# Mutating a minibinder against an amphi-Trp domain protein

The target is an amphi-Trp domain-containing protein from Balneolaceae.

Target sequence: MSDKKDIYRLEEEQSLEQIADYFEKLASDLRNGHITFGDGTSIKLPETLTLDIDVDEKHKEDIISTNAEFELKWVEEK

Starting binder: MKKKRREYTLTIRAELIAPEDGGDALLEITVTLKTDDSTQRHTFRSPVPPGSRGRRAAAEVLRLMASVAGLLGNDLFLELFLRRLQ

Folding the sequences together gives this model.
Amino acid sequence: MSDKKDIYRLEEEQSLEQIADYFEKLASDLRNGHITFGDGTSIKLPETLTLDIDVDEKHKEDIISTNAEFELKWVEEK
Amino acid sequence: MKKKRREYTLTIRAELIAPEDGGDALLEITVTLKTDDSTQRHTFRSPVPPGSRGRRAAAEVLRLMASVAGLLGNDLFLELFLRRLQ
Repeated sequence: MSDKKDIYRLEEEQSLEQIADYFEKLASDLRNGHITFGDGTSIKLPETLTLDIDVDEKHKEDIISTNAEFELKWVEEK
Repeated sequence: MKKKRREYTLTIRAELIAPEDGGDALLEITVTLKTDDSTQRHTFRSPVPPGSRGRRAAAEVLRLMASVAGLLGNDLFLELFLRRLQ
């Protein structure tokens, strides 16, 4: 068994429409009780999840950065 | 091994970077799935052109992101994002 963590990172420019399509699929997956991630992995969700939400706004010279973060946590027993 | 448990954290982060003078904004979405063994991260970036078409398209994305939170009972963050697209 490997003790190393695998890190997979992908950065893409996409249209707003493509990002909207992604979120529509994510919402549908959540309603159906699973998530399919980019490498084709399908993960089943428990009936109850922990959701944390953080929203903040940072003002820098000439720029406003608004951030929203959702964090869903769960545990799966094998 | 103790109990056979896998912990999962799915993080979705949206950042809207907007100049105060109303120029082009950048929408960055980062989706991270973290398990005990691995981390997968996808970052999507899209410029948001000025004007009503760009604003409407970005608002649609943020409304869809908010619908994910709304399934879990939180609708307030959408208003903050929409104010910045004005």

All structures and binding outcomes described here are computed predictions, not measurements.

## Isoleucine 12 to alanine, leucine 16 to phenylalanine, phenylalanine 77 to tryptophan

This variant is predicted to be affinity-reducing relative to the starting binder, which is the incumbent, or best design so far. Binder Ala12 no longer reaches target Phe23, and binder Trp77 exchanges target Phe70 for Ile53. Position 16 keeps its backbone hydrogen bond. Poorer packing against the two aromatic rings may explain the loss.

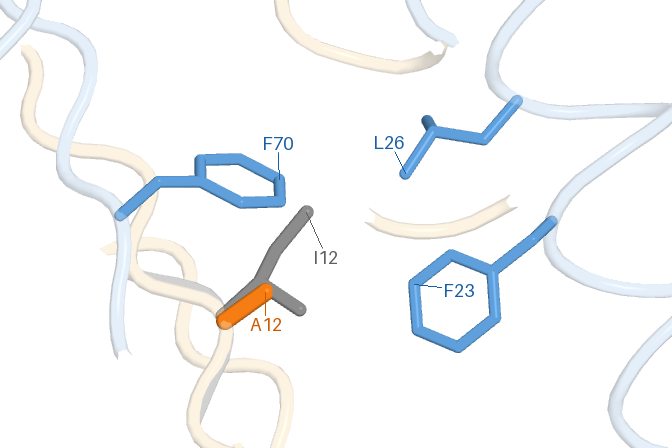
Isoleucine 12 (gray) to alanine (orange), with target Phe23, Leu26 and Phe70 (blue). Only one of the repeated predictions is pictured each time, with dashes for its possible hydrogen bonds; the discussion ignores those that don't recur across predictions.

## Isoleucine 17 to leucine, threonine 39 to tryptophan, valine 48 to tryptophan

Predicted binding, given these mutations, stays about level, and the incumbent remains. Binder Trp39 gives up backbone bonds to target Asp6 and Tyr8 and rests against Lys4. Added packing, such as binder Leu17 against target Ser65, may compensate. Position 48 still touches target Leu16.

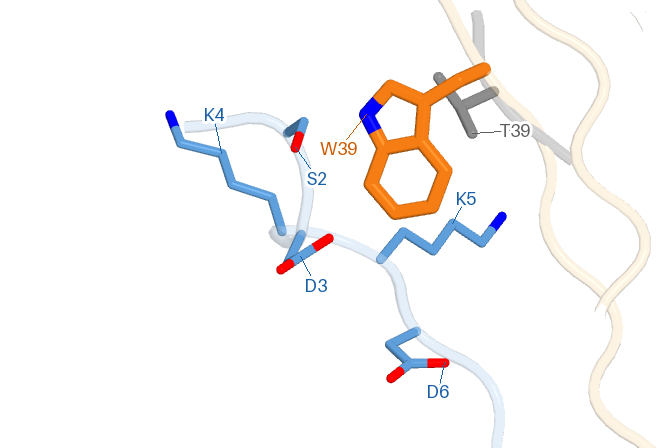
Threonine 39 to tryptophan, with target Lys4, Lys5 and Asp6.

## Alanine 14 to valine, serine 46 to lysine, leucine 71 to glutamate

Relative to the incumbent, modelled binding is essentially unchanged, so nothing is kept. Binder Glu71 gains a salt bridge to target Arg31, while binder Lys46 loses serine's hydrogen bonds to the target backbone at Gln14 and Leu16. These effects may cancel.

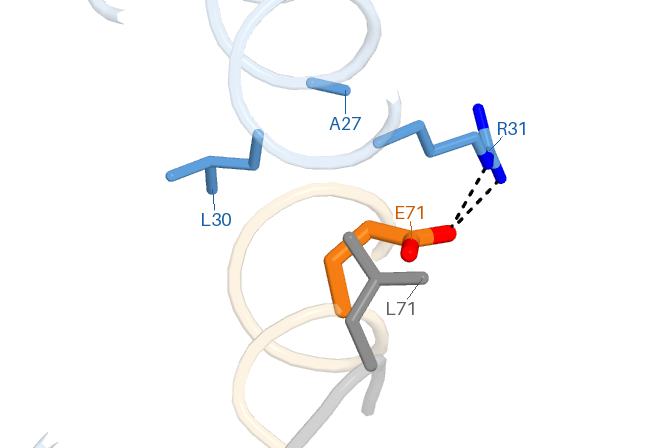
Leucine 71 to glutamate, with target Ala27, Leu30 and Arg31.

## Glutamate 15 to lysine, glutamate 20 to leucine

This pair has little effect on predicted binding and is set aside. Binder Lys15 loses a hydrogen bond to target Ser65. Binder Leu20 reproduces glutamate's contacts with target Asp62 and Ile64, suggesting that they need no negative charge.

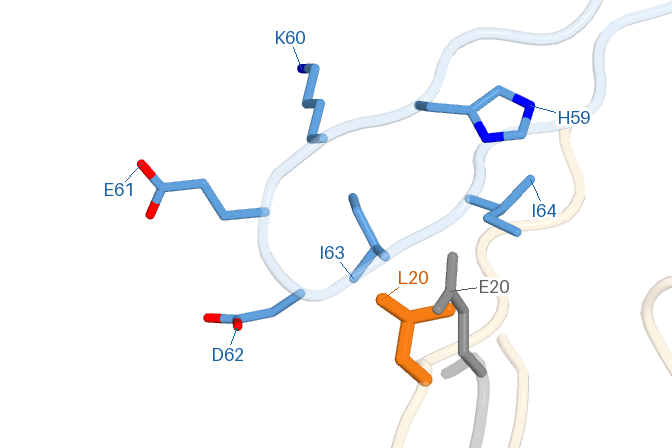
Glutamate 20 to leucine, with target Asp62 and Ile64.

## Tyrosine 8 to histidine, alanine 18 to phenylalanine, phenylalanine 77 to leucine

The prediction classes this variant as affinity-reducing, and it is discarded. Binder His8 loses contact with target Ile43, and binder Leu77 with target Ala68 and Phe70. Both smaller side chains plausibly bury less hydrophobic surface. Near the new Phe18, binder Glu20 also loses its backbone bond to target Asp62.

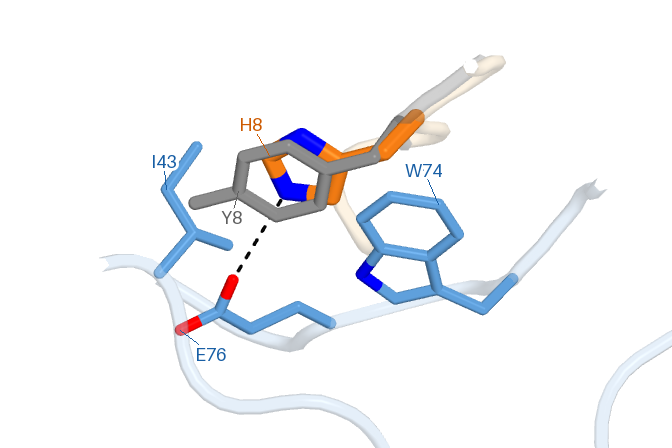
Tyrosine 8 to histidine, with target Ile43, Trp74 and Glu76.

## Arginine 13 to tyrosine, alanine 14 to tyrosine, alanine 58 to tryptophan

With these mutations, computed binding drops, and the incumbent stands. Both tyrosines, on the binder's first strand, add packing, but position 13 loses its hydrogen bond to target Asn67. Binder Trp58 only grazes target Leu16, with which binder Ser46 loses contact. The added bulk may disturb the surrounding fit.

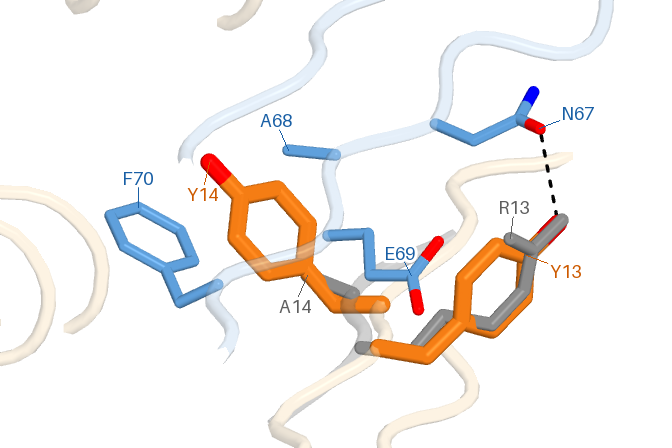
Arginine 13 and alanine 14 to tyrosine, with target Asn67 through Phe70.

## Leucine 33 to alanine, arginine 45 to histidine, valine 68 to tyrosine

Against the incumbent, predicted binding deteriorates, so the variant is dropped. Binder Ala33 falls short of target Ile43, and binder His45 makes a hydrogen bond to target Glu11 in place of a salt bridge. On the binder's first helix, Tyr68 leaves target Leu26, Leu30 and Phe70 for Phe23 and Glu24, perhaps because its ring cannot fit where valine sits. Any of the three could contribute.

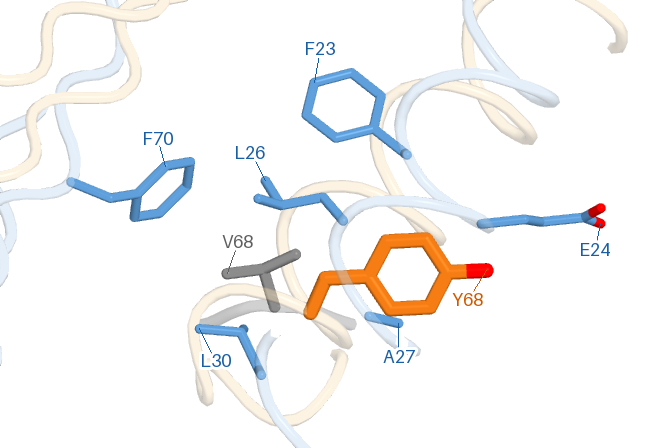
Valine 68 to tyrosine, with target Phe23, Glu24, Leu26 and Leu30.

## Glutamate 20 to lysine, phenylalanine 44 to arginine

This pair improves predicted binding, and the variant becomes the incumbent. In a binder loop, Lys20 adds a hydrogen bond to the backbone of target Lys60 and packing against Glu61 and Ile63. A positive charge plausibly suits this acidic target loop. On the binder's third strand, Arg44 adds contact with target Tyr22, and binder His42 now bonds to target Glu12.

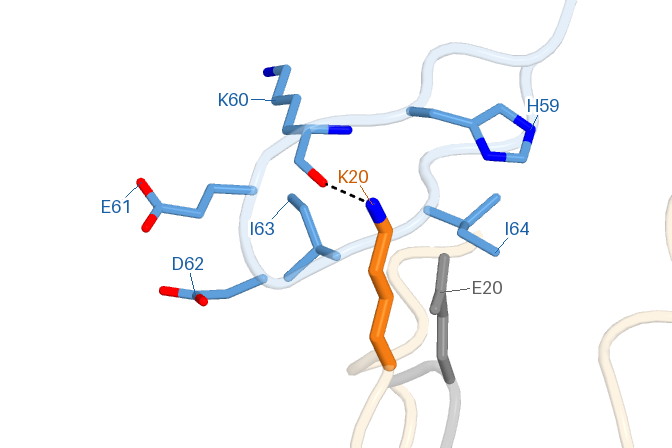
Glutamate 20 to lysine, with target His59 through Ile64.

## Isoleucine 12 to phenylalanine, leucine 71 to alanine, phenylalanine 81 to methionine

This variant is modelled as roughly affinity-neutral and is not adopted. Binder Phe12 additionally reaches target Leu26, while binder Ala71 trades target Leu30 and Arg31 for Phe70. Methionine preserves the contacts of position 81. Packing seems to be redistributed without net benefit.

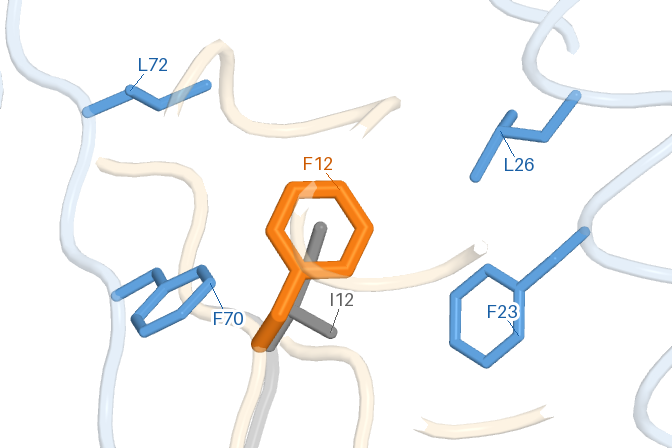
Isoleucine 12 to phenylalanine, with target Phe23, Leu26 and Phe70.

## Glutamate 7 to leucine, threonine 39 to asparagine, arginine 44 to methionine

Expected binding, given these mutations, holds about level, leaving the incumbent in place. Binder position 7 hardly meets the target, and position 39 still pairs with its backbone. Binder Met44 contacts target Gln14, Ile19 and Tyr22 just as arginine does, hinting that reach matters more here than charge.

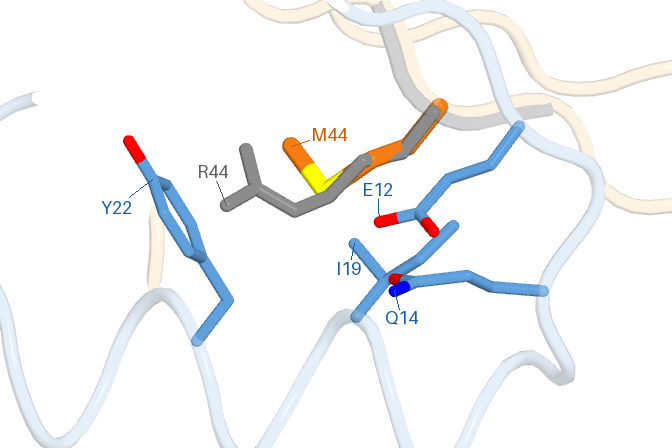
Arginine 44 to methionine, with target Gln14, Ile19 and Tyr22.

## Lysine 2 to alanine, glutamate 60 to arginine, valine 68 to alanine

Relative to the incumbent, predicted binding improves, and all three mutations are carried forward. On the binder's first helix, Arg60 forms a salt bridge with target Glu24, while binder Ala68 retains contact with target Leu26 and Ala27. Position 2 has no lasting contact either way. The charge reversal is a plausible cause, though it is not tested alone.

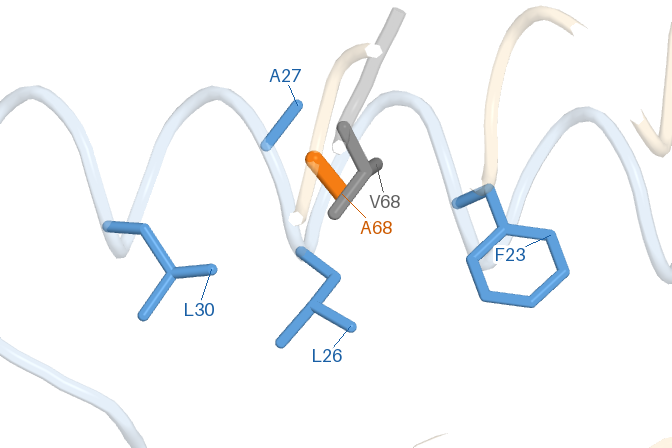
Valine 68 to alanine, with target Leu26 and Ala27.

## Leucine 10 to aspartate, lysine 20 to methionine, alanine 66 to leucine

These mutations weaken modelled binding and are discarded. Binder Asp10 loses target Ile35 and Leu72 and puts a charge among hydrophobic side chains, which is probably costly. Binder Met20 forfeits lysine's bond to the backbone of target Lys60. Position 66 still touches target Phe70.

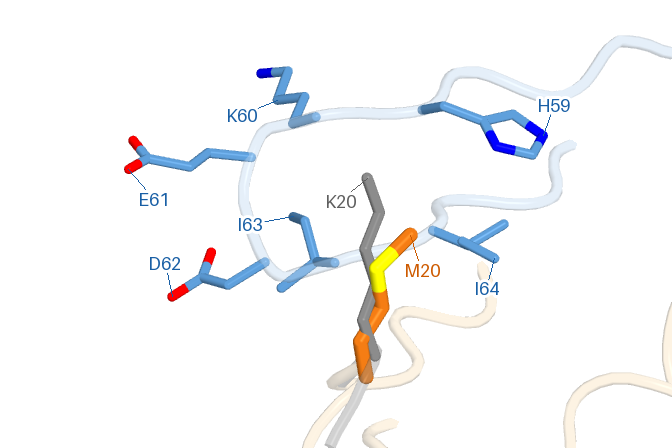
Lysine 20 to methionine, with target Lys60, Glu61 and Asp62.

## Isoleucine 29 to threonine, glutamine 40 to arginine, leucine 64 to alanine

This variant is predicted to be affinity-enhancing and becomes the incumbent. On the binder's third strand, Arg40 keeps its packing against target Tyr8 and Phe37 and adds salt bridges to Asp6 and Asp39. The smaller binder residues Thr29 and Ala64 both touch target Phe23 but lose Ile19 and Ala20, respectively. Charge pairing may drive the gain, although the three effects cannot be separated.

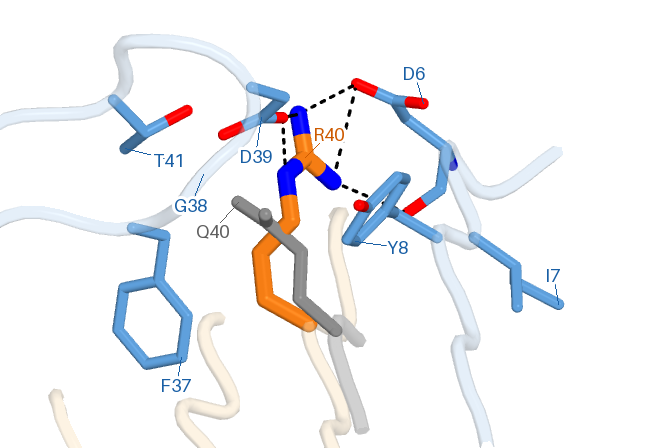
Glutamine 40 to arginine, with target Asp6, Tyr8, Phe37 and Asp39.

## Tyrosine 8 to tryptophan, lysine 20 to arginine, phenylalanine 81 to glutamine

With these mutations, predicted binding stays roughly level, and the incumbent holds. Binder Trp8 still reaches target Ile43, and binder Arg20 preserves the positive charge and the bond to target Lys60. Binder Gln81 packs less widely but hydrogen-bonds to the backbone of target Thr66, possibly an even exchange.

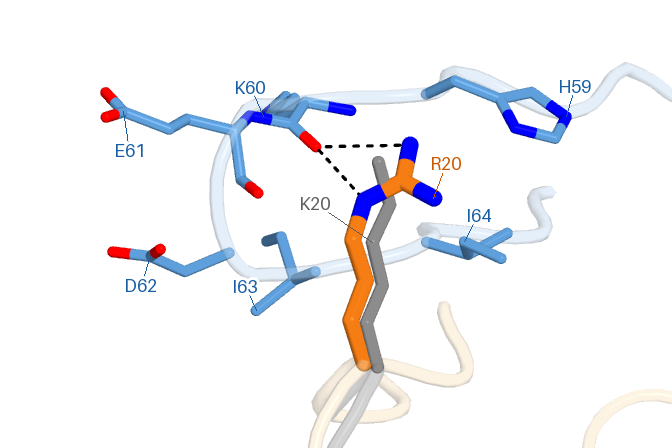
Lysine 20 to arginine, with target Lys60, Glu61 and Asp62.

## Lysine 3 to alanine, isoleucine 12 to leucine, threonine 39 to valine

Compared with the incumbent, computed binding persists almost unchanged, so none is retained. Binder Leu12 adds contact with target Leu26, and binder Val39 keeps the backbone bonds to target Asp6 and Tyr8, which need no side-chain hydroxyl. Position 3 has no stable target partner.

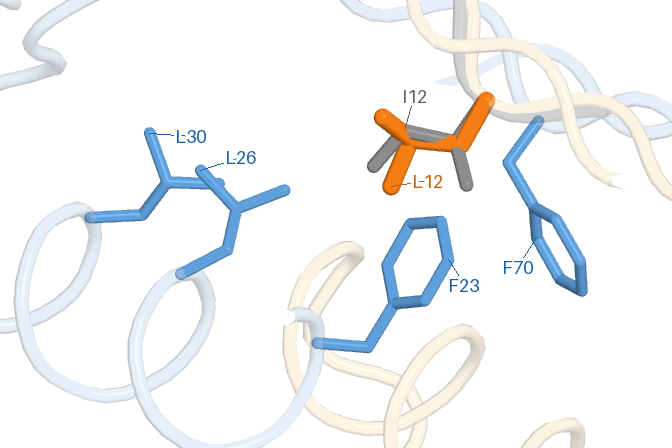
Isoleucine 12 to leucine, with target Leu26 and Phe70.

## Threonine 43 to isoleucine, serine 46 to alanine

This pair has no clear effect on predicted binding and is not kept. Binder Ile43 preserves threonine's contacts. Binder Ala46 loses the hydrogen bonds to target Gln14 and Leu16, and the contacts do not explain why this costs so little.

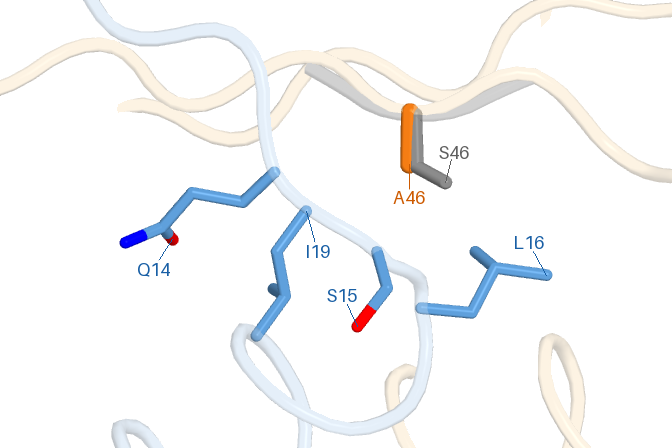
Serine 46 to alanine, with target Gln14, Ser15 and Leu16.

## The resulting design and the target's preferences

Best design overall: MAKKRREYTLTIRAELIAPKDGGDALLETTVTLKTDDSTRRHTRRSPVPPGSRGRRAAARVLRAMASAAGLLGNDLFLELFLRRLQ

It combines Ala2, Lys20, Thr29, Arg40, Arg44, Arg60, Ala64 and Ala68. It is predicted to bind far better than the starting binder, and its interface is modelled with confidence.

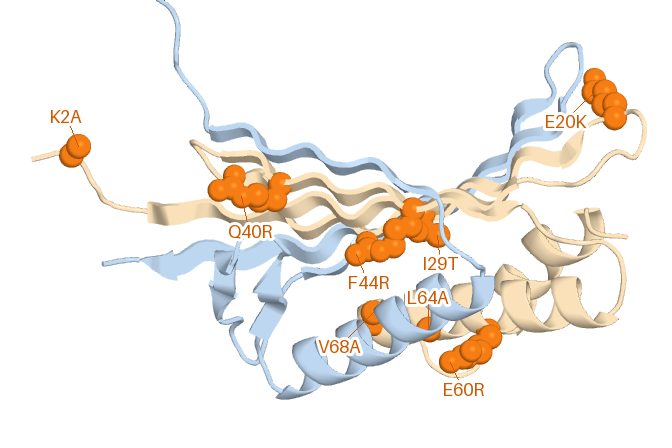
The final complex, with the target pale blue, the binder pale orange and mutated side chains as orange spheres.

The predictions favor a binder whose first and third strands pair with the target's backbone, with positive side chains facing its acidic patches. Every improved variant includes such a residue: lysine at 20 near target Glu61 and Asp62, arginine at 40 beside target Asp6 and Asp39, or arginine at 60 beside target Asp21 and Glu24. Arginine also appears acceptable at 20.

They also favor keeping the binder's packing residues: a large aromatic at 8, leucine at 10, a sizeable hydrophobic residue at 12 and phenylalanine at 77, the last two against target Phe70. Position 68 appears to suit a small side chain, whereas 39, 46, 71 and 81 tolerate variety.

Because the mutations come in groups, the features to avoid are inferred: a charge at binder position 10, bulky rings at 14 and 68, loss of the Arg45 salt bridge, and smaller side chains that surrender hydrophobic contacts at 8, 12, 33 and 77.